# Antibody variants against an HTH luxR-type domain-containing protein

The target is an HTH luxR-type domain-containing protein from Eubacteriales.

Target sequence (residues unprefixed): MLTRSEVVVSKSHYNEIANKYKLTKRERQLGFLKLAGFSNYRITQCYGISVMTVKKHFTHIYEKMFVHGRKEFVQLFEEEIKIV

Starting antibody Fv (heavy chain H:, light chain L:, each numbered sequentially): VH: QVQLVQSGAEVKKPGSSVKVSCKASGGFSYFYTIHWVRQAPGQGLEWMGEIFDFVELIDYNQRFKGRVTITADESTSTAYMELSSLRSEDTAVYYCARGNYATTSGAIDIWGQGTLVTVSS VL: DIVMTQTPLSLSVTPGQPASISCRSSQSLLDFNGNTLLHWYLQKPGQSPQLLIYEVSNRFSGVPDRFSGSGSGTDFTLKISRVEAEDVGVYYCMQLFDVQYTFGQGTKLEIK

A model of the two together, with the target as the first chain:
């Protein structure tokens, strides 16, 4: 469990990965906040949306990226950065 | 070393507006935010708002929401805070400050030098 | 808004002696991830604030080890094991748990 940014990534590199997996603008924003260590609760506060909406967004993100939760999501970005 | 350099002191009349700039010498990182915090003479710190530009997120202290506008310009690495309808109680030092989500979970780790705004008739 | 209450508001300490500052929040600062977003700042006379402790107990880079933080839930403490002249200033706790971020009212530390 990580409480701060797990991965430091350039804007262009993050956007390339997000494009590869066809993330929407909102999914791209939420994904980045997750990398920065934001909890789902914090995200609901920031955008004024329900926790159910946040969870739904992450379900779609994880499905698009073929990962099974936050840990695999973060790990995918770590592996993509290491190659570069 | 990253520094936040703010615009100079200002003297304003009640009812006018002030816009304070804050330039980040090391540029904007995607994991950094800019807070605005003020301190009236002899008083404590009061949070005014935060901009997380990369994710298009701006939050305001509700006490100021109708009067404060926070913006950022990535191309110049400069954030701005504009406070309108100034009153004498708005006399304060205004700080910009960097929140760092790369290392300290958003804690403010670098502060600007402060900008004194004096509101008097 | 989460109210952050510091005690004492003023503290006068003989050099070399310990100091302890309390910060209490009106509600728990523990998030769903197990993080407690409570931070401590020092504002020395005539200077901007500086970060001392983040997330309750983590010393920021360059902060001497005589500074320590502890606590959980709603009750937090900043301790200075041996106060030095350079520690003079106003100490603030700050919560980043709720988007309406708030500071404590400050604790002024002076040397006797």
């Amino acid at each position: 469990m990580l409480t701060r940014s797990e991965v430091v990534v350039s804007k262009s590199h993050y956007n390339e990965i997000a494009n590869k997996y066809k993330l929407t603008k909102r999914e791209r924003q939420l994904g980045f906040l997750k990398l920065a260590g934001f909890s789902n609760y914090r995200i609901t506060q920031c955008y004024g949306i329900s926790v159910m909406t946040v969870k739904k967004h992450f379900t779609h993100i994880y499905e698009k990226m073929f990962v099974h939760g936050r840990k695999e999501f973060v790990q995918l970005f770590e592996e993509e950065i290491k190659i570069v | 070393q990253v520094q936040l350099v703010q615009s100079g002191a200002e003297v304003k009349k009640p009812g006018s507006s002030v816009k304070v700039s804050c330039k980040a010498s090391g540029g904007f990182s995607y994991f950094y935010t800019i807070h605005w915090v003020r301190q009236a003479p002899g008083q404590g710190l009061e949070w005014m708002g935060e901009i997380f530009d990369f994710v298009e997120l701006i939050d305001y202290n509700q006490r100021f929401k109708g009067r404060v506008t926070i913006t950022a310009d990535e191309s110049t690495s400069t954030a701005y805070m504009e406070l309108s309808s100034l009153r004498s109680e708005d006399t304060a030092v205004y700080y910009c400050a960097r929140g760092n989500y790369a290392t300290t979970s958003g804690a403010i780790d670098i502060w600007g030098q402060g900008t004194l705004v004096t509101v008097s008739s | 808004d989460i109210v952050m209450t510091q005690t004492p508001l003023s503290l006068s300490v003989t050099p070399g002696q310990p100091a302890s500052i309390s910060c209490r929040s009106s509600q728990s600062l523990l998030d769903f991830n197990g993080n407690t977003l409570l931070h401590w700042y020092l504002q020395k006379p005539g200077q901007s604030p500086q970060l001392l402790i983040y997330e309750v107990s983590n010393r920021f880079s360059g902060v001497p080890d005589r500074f320590s933080g502890s606590g959980s839930g709603t009750d937090f403490t900043l301790k200075i094991s041996r106060v030095e002249a350079e520690d003079v200033g106003v100490y603030y706790c700050m919560q980043l748990f709720d988007v309406q971020y708030t500071f404590g009212q400050g604790t002024k530390l002076e040397i006797k």

All structures and binding outcomes here are computed predictions, not measurements.

## 1. H:Y101A

H:Tyr101, in CDR-H3, packs against Ala36 and Phe38, hydrogen-bonds to Arg42 and pairs its backbone with that of Ser5. Would the alanine variant be predicted to bind more weakly than the starting design, or more strongly?

Result: More weakly, most likely. No reliable bound arrangement emerges. Alanine's methyl group presumably cannot replace the ring's packing or the hydroxyl's hydrogen bonding.

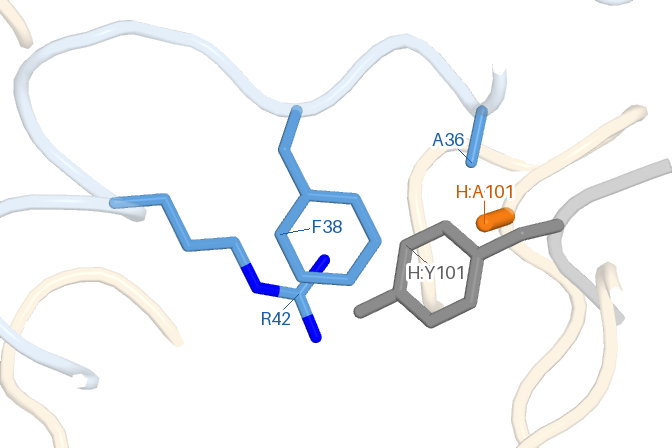
H:Y101A beside Ala36, Phe38 and Arg42, with the old side chain gray, the new one orange and target residues blue. These views use one predicted model apiece and draw its polar contacts as dashes; the text counts only contacts that most of the models share.

## 2. L:D98T

L:Asp98, in CDR-L3, hydrogen-bonds to Gln45. Is the threonine variant a stronger or weaker predicted binder than the running best?

Result: Neither, about on par, so the starting design stays. Threonine only grazes Gln45, and L:Val99 loses its packing there, which suggests that these contacts contribute little.

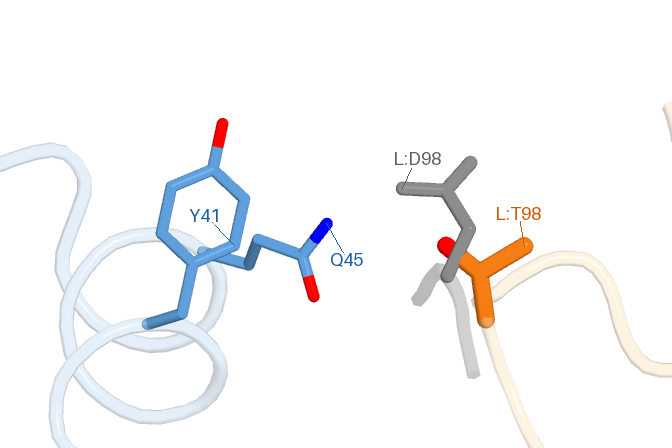
L:D98T with target Tyr41 and Gln45.

## 3. H:V55L

H:Val55, in CDR-H2, rests against Gln29, Phe32 and Leu33, while its backbone hydrogen-bonds to Gln29 and Tyr47. Is the effect of leucine on predicted affinity enhancing, neutral or detrimental?

Result: Detrimental. The complex is too uncertain for its contacts to be read. Leucine is also hydrophobic, but may be too long for this spot against the target helix.

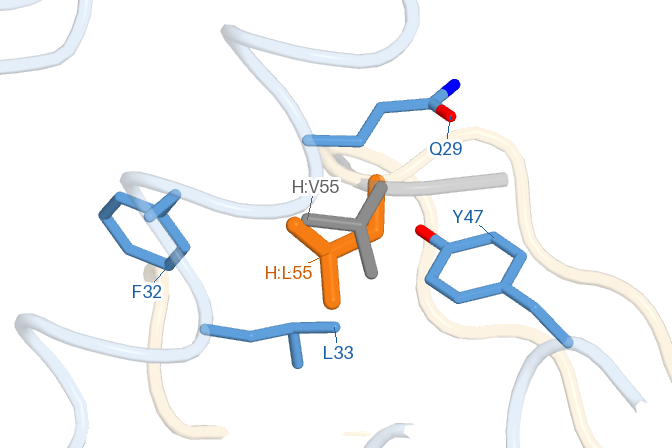
H:V55L among target Gln29, Phe32, Leu33 and Tyr47.

## 4. H:Y30P

H:Tyr30, in CDR-H1, lies against Ser10, Lys11 and Phe32. Judge the proline variant: does predicted binding drop?

Result: No, it climbs sharply, and this variant becomes the running best. Proline keeps the contacts with Lys11 and Phe32 but leaves Ser10. Elsewhere, H:Ser105 gains packing against Thr3 and L:Asn33 against Met1, while H:Tyr101 leaves Ala36. Proline is compact and restricts the backbone, so it may hold the loop in a shape that suits the target.

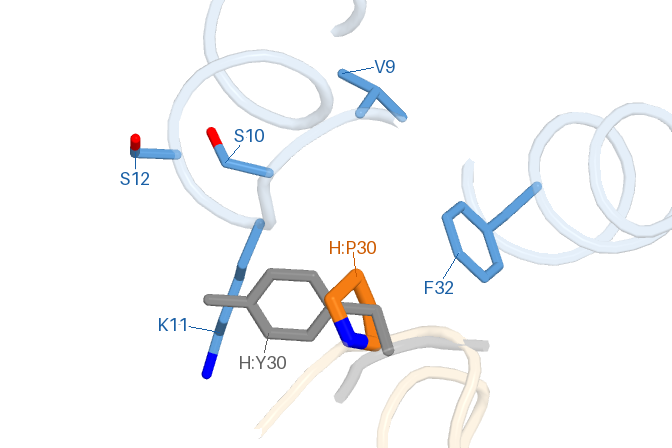
H:Y30P near target Ser10, Lys11 and Phe32.

## 5. H:V55I

Isoleucine adds a carbon to H:Val55, which touches Gln29, Phe32 and Leu33 and bonds through its backbone to Gln29 and Tyr47. Is predicted binding better after this change, or not?

Result: Not. It is far worse. Isoleucine loses the Tyr47 bond and the packing against Gln29. Contacts shift in CDR-H1 too, where H:Pro30 trades Lys11 for Val9 and H:Phe31 leaves Ser5 and Val8. A new salt bridge from H:Asp59 to Arg42 does not compensate. As with leucine, extra bulk seems to spoil a close fit.

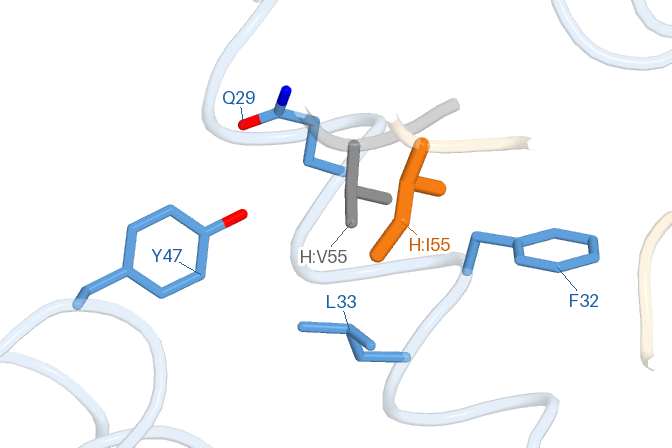
H:V55I with target Gln29, Phe32, Leu33 and Tyr47.

## 6. H:P30L

H:Pro30 touches Lys11 and Phe32. Would the leucine variant be expected to bind more weakly than the running best, or more strongly?

Result: Much more weakly, most likely. Leucine reaches Val9 and Ser10 as well, but H:Phe31 loses Ser5 and Val8, and H:Tyr101 loses its backbone bond to Ser5. Leucine and tyrosine both touch more of the target than proline yet fare worse, suggesting that loop shape matters more here than contact area.

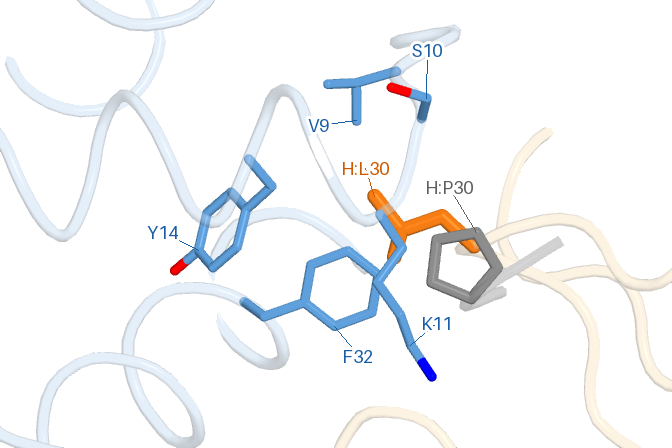
H:P30L beside target Val9, Ser10, Lys11 and Phe32.

## 7. H:Y101L

In the running best, H:Tyr101 leans on Phe38 and shares a backbone hydrogen bond with Ser5. Is the leucine variant a stronger or weaker predicted binder?

Result: Weaker. Leucine preserves these contacts, but nearby H:Ser105 loses its packing against Thr3 and its bond to the Arg4 backbone. A flat aromatic ring may seat CDR-H3 against Phe38 better than a branched side chain does.

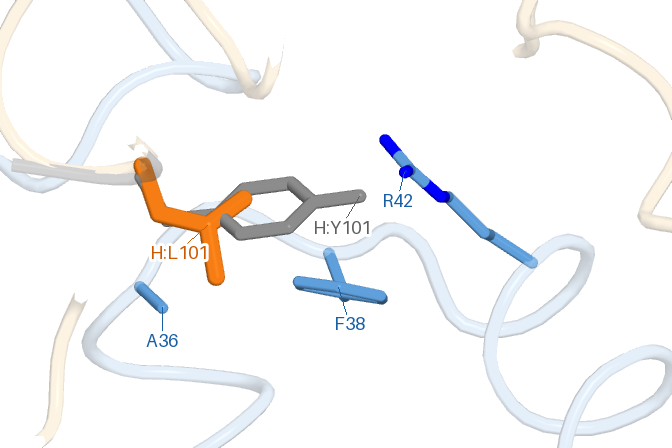
H:Y101L near target Ala36, Phe38 and Arg42.

## 8. H:S105D

H:Ser105, in CDR-H3, touches Thr3 and hydrogen-bonds to the Arg4 backbone. Classify the effect of aspartate on predicted affinity: enhancing, neutral or detrimental?

Result: Strongly detrimental. Aspartate packs against Arg4 and forms a salt bridge and a backbone hydrogen bond with it. However, H:Phe31 and H:Tyr101 both lose Ser5, and L:Asn33 trades Met1 for a bond to the Gly37 backbone. The new charge pair may draw the target's N-terminal segment into a less favorable position.

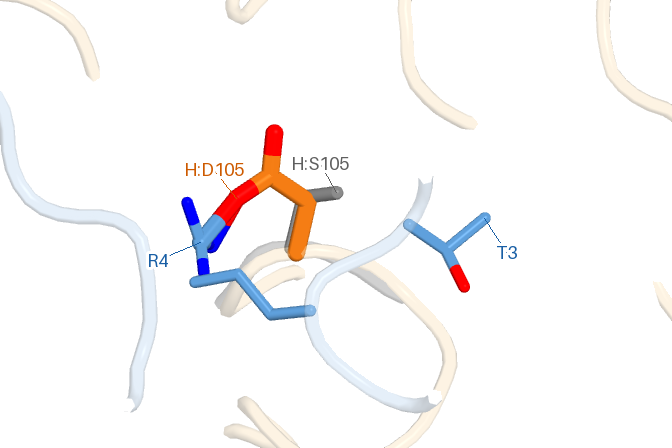
H:S105D with target Thr3 and Arg4.

## 9. H:Y101D

Aspartate replaces H:Tyr101, which contacts Phe38 and the Ser5 backbone. Judge this variant: does predicted binding drop?

Result: Yes, it drops steeply, and the antibody cannot be placed on the target with confidence. Putting a short, charged side chain beside hydrophobic Phe38 probably sacrifices packing and adds the cost of stripping water from a carboxylate.

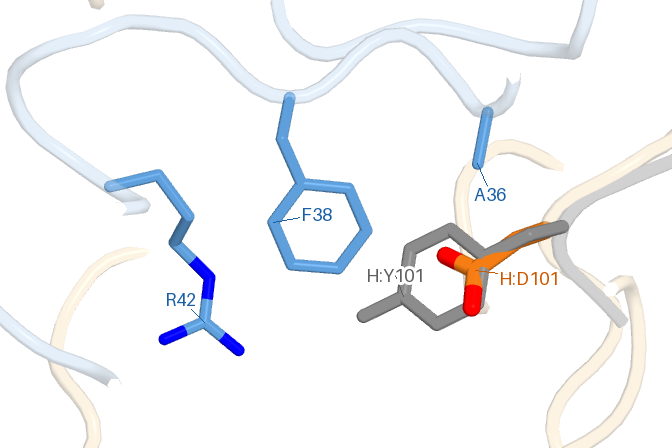
H:Y101D laid onto the earlier design's pose, with target Ala36, Phe38 and Arg42.

## 10. H:F31L

H:Phe31, in CDR-H1, sits among Ser5, Val8, Val9, Phe32 and Ala36. Is predicted binding better with leucine, or not?

Result: Not. It is much worse. Leucine holds Phe32 and Ala36 and picks up Val7, but gives up Ser5, Val8 and Val9. CDR-H3 also loses contacts with Thr3, Arg4 and Ser5. The smaller side chain seems less able to fill the space between the target's N-terminal loop and the helix bearing Phe32.

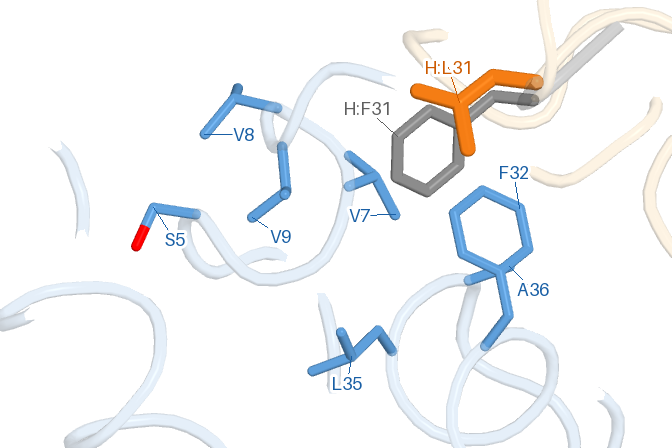
H:F31L among target Ser5, Val7, Val8, Val9, Phe32 and Ala36.

## 11. H:F31Y

Tyrosine adds a hydroxyl to H:Phe31, whose ring meets Ser5, Val8, Val9, Phe32 and Ala36. Would this variant be predicted to bind more weakly than the running best, or more strongly?

Result: More strongly, most likely, and H:F31Y joins H:Y30P in the running best. The ring keeps most of its packing, and the tyrosine hydrogen-bonds to the backbone of Val7 and Val9. H:Ala102 meets Val8, L:Asn33 bonds to the Gly37 backbone and L:Glu55 forms a salt bridge with Arg4, while CDR-H3 loses its earlier hold on Thr3, Arg4 and Ser5. The hydroxyl probably helps by satisfying backbone groups left exposed in the target loop.

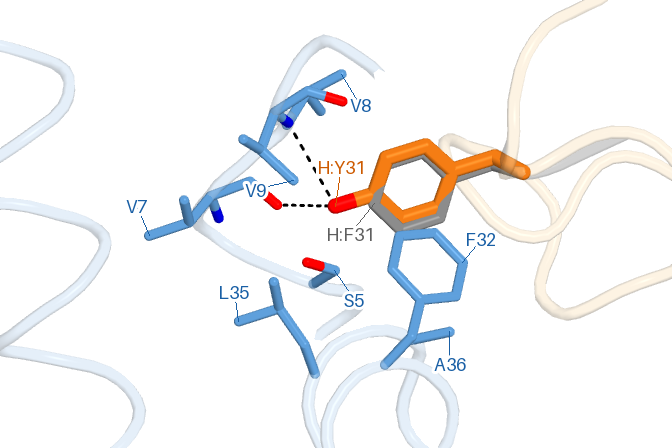
H:F31Y with target Val7, Val8, Val9, Phe32 and Ala36.

## 12. L:F32A

L:Phe32, in CDR-L1, rests against Tyr41. Is the alanine variant a stronger or weaker predicted binder than the running best?

Result: Neither, about level with it, and the change is not kept. Alanine makes no lasting contact with the target, and the salt bridge from L:Glu55 to Arg4 disappears. Neither that bridge nor the ring's packing appears essential.

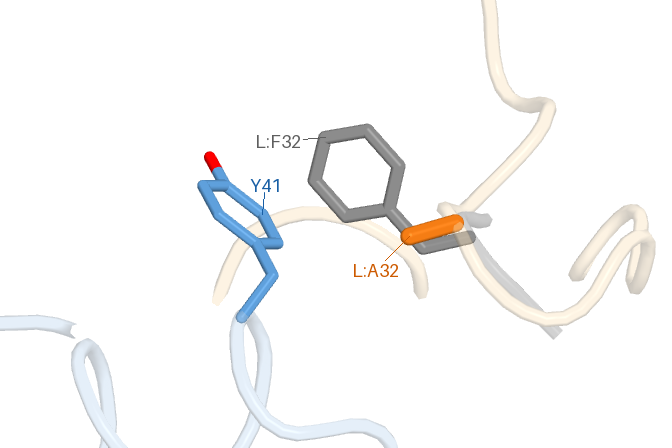
L:F32A beside target Tyr41.

## 13. H:Y31R

H:Tyr31 bonds to the backbone of Val7 and Val9 and packs against Val8, Val9, Phe32 and Ala36. Classify the effect of arginine on predicted affinity: enhancing, neutral or detrimental?

Result: Strongly detrimental. No dependable structure of the complex emerges. Arginine can donate hydrogen bonds, but its charge and flexibility probably suit this largely hydrophobic site poorly.

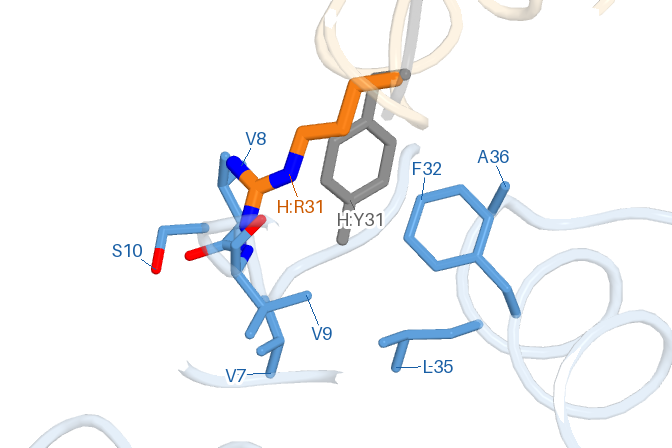
H:Y31R laid onto the earlier design's pose, with target Val7, Val8, Val9, Phe32 and Ala36.

## 14. H:S105K

In the running best, H:Ser105 only brushes Arg4. Judge the lysine variant: does predicted binding drop?

Result: No, it holds about steady, and serine stays. Lysine packs against Arg4, while L:Asp98 loses its bond to Gln45. The long side chain may be able to turn its positive charge away from that of Arg4.

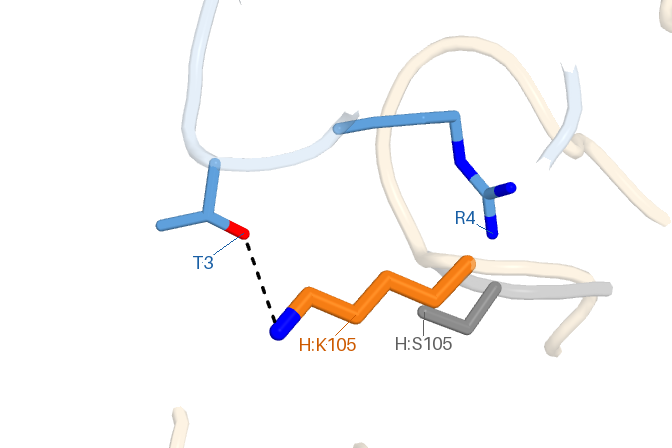
H:S105K near target Thr3 and Arg4.

## 15. H:Y101L with H:Tyr31 present

H:Tyr101 now packs against Phe38 and hydrogen-bonds to Arg42. Is predicted binding better with leucine in this setting, or not?

Result: Not. It is far worse. Leucine touches Leu2 and Phe38 but makes no bond to Arg42, and L:Asn33 leaves Ser39. The penalty is larger than in variant 7, perhaps because the change now removes a hydrogen bond along with the ring.

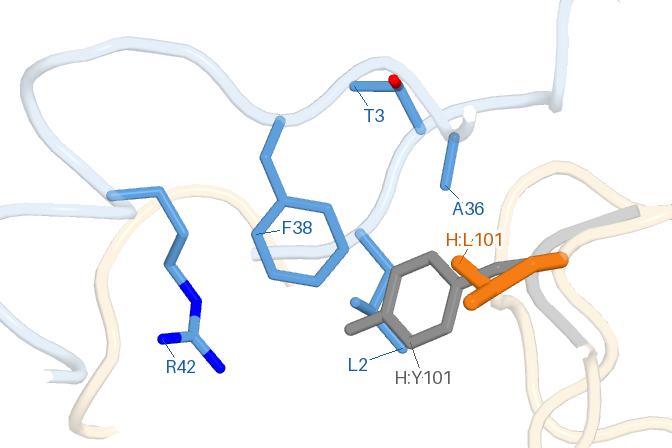
H:Y101L with target Leu2, Phe38 and Arg42.

## 16. H:F54Y

H:Phe54, in CDR-H2, nestles against Lys11, Tyr14 and Phe32. Would the tyrosine variant be expected to bind more weakly than the running best, or more strongly?

Result: Much more weakly, most likely. Tyrosine keeps the same packing and adds a hydrogen bond to Asn15, so the contacts do not explain the loss. Partly burying the hydroxyl may cost more than its bond returns.

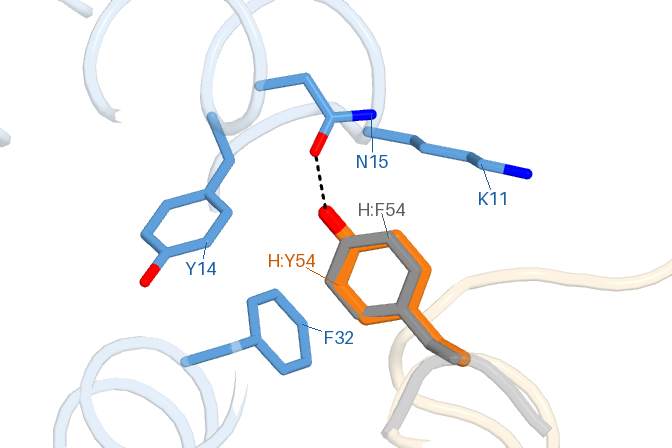
H:F54Y among target Lys11, Tyr14, Asn15 and Phe32.

## 17. H:Y31H

H:Tyr31 spans Val8, Val9, Phe32 and Ala36 and bonds to the backbone of Val7 and Val9. Is the histidine variant a stronger or weaker predicted binder than the running best?

Result: Far weaker. Histidine retains the Val9 bond and touches Val8 and Phe32, but loses the Val7 bond and the packing against Val9 and Ala36. H:Ala102 also leaves Val8. The smaller, more polar ring probably underfills the site.

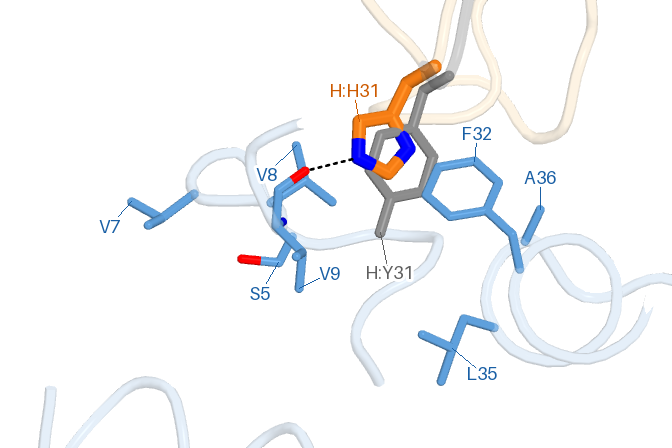
H:Y31H beside target Val7, Val8, Val9, Phe32 and Ala36.

## 18. L:F32E

Glutamate replaces L:Phe32, the CDR-L1 ring that lies against Tyr41. Classify its effect on predicted affinity: enhancing, neutral or detrimental?

Result: Enhancing, and the change is carried forward. Glutamate leaves Tyr41, packs against Ser39 and Asn40, and hydrogen-bonds to the side chain and backbone of Asn40. L:Asn33 gives up Ser39. Since alanine here is neutral, the gain probably comes from these new polar contacts more than from removing the ring.

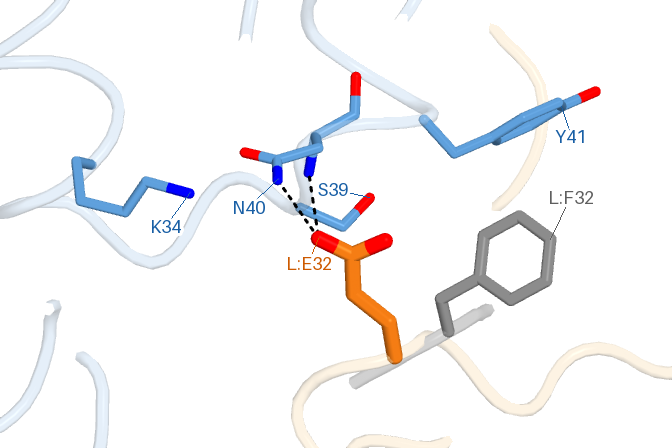
L:F32E with target Ser39, Asn40 and Tyr41.

## The overall best design

The best design carries H:Y30P, H:F31Y and L:F32E. It is predicted to bind far better than the starting design, with a confidently modelled interface.

Final sequence: VH: QVQLVQSGAEVKKPGSSVKVSCKASGGFSPYYTIHWVRQAPGQGLEWMGEIFDFVELIDYNQRFKGRVTITADESTSTAYMELSSLRSEDTAVYYCARGNYATTSGAIDIWGQGTLVTVSS VL: DIVMTQTPLSLSVTPGQPASISCRSSQSLLDENGNTLLHWYLQKPGQSPQLLIYEVSNRFSGVPDRFSGSGSGTDFTLKISRVEAEDVGVYYCMQLFDVQYTFGQGTKLEIK

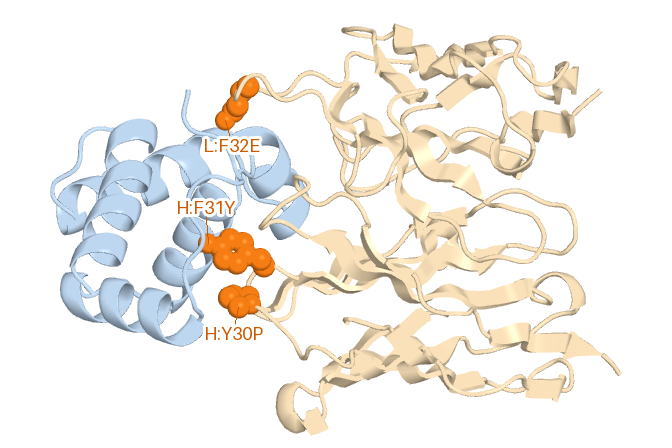
The whole final complex, with the target pale blue, the binder pale orange and side chains that differ from the start as orange spheres.

## What this target wants from a binder

The predictions favor a closely fitted heavy-chain core over target Phe32, Leu33, Ala36 and Phe38. In CDR-H1, they favor compact, rigid H:Pro30 over tyrosine or leucine. Beside it, H:Tyr31 combines aromatic packing with hydrogen bonds to the backbone of Val7 and Val9. Phenylalanine comes second there, while leucine, histidine and arginine fare badly.

In CDR-H2, the predictions favor small, hydrophobic H:Val55 over its larger relatives, and the plain ring of H:Phe54 over tyrosine. In CDR-H3, they favor H:Tyr101, which can reach both Phe38 and Arg42, over alanine, leucine or aspartate.

Other positions are more forgiving. L:Glu32 improves predicted binding, apparently through hydrogen bonds to Asn40, while L:D98T and H:S105K make little difference. The changes to avoid are extra bulk at H:Pro30 or H:Val55, a charged or smaller replacement for H:Tyr31 or H:Tyr101, a hydroxyl on H:Phe54 and aspartate in place of H:Ser105. As those last two show, a variant can gain a hydrogen bond or salt bridge and still lose much of its predicted affinity.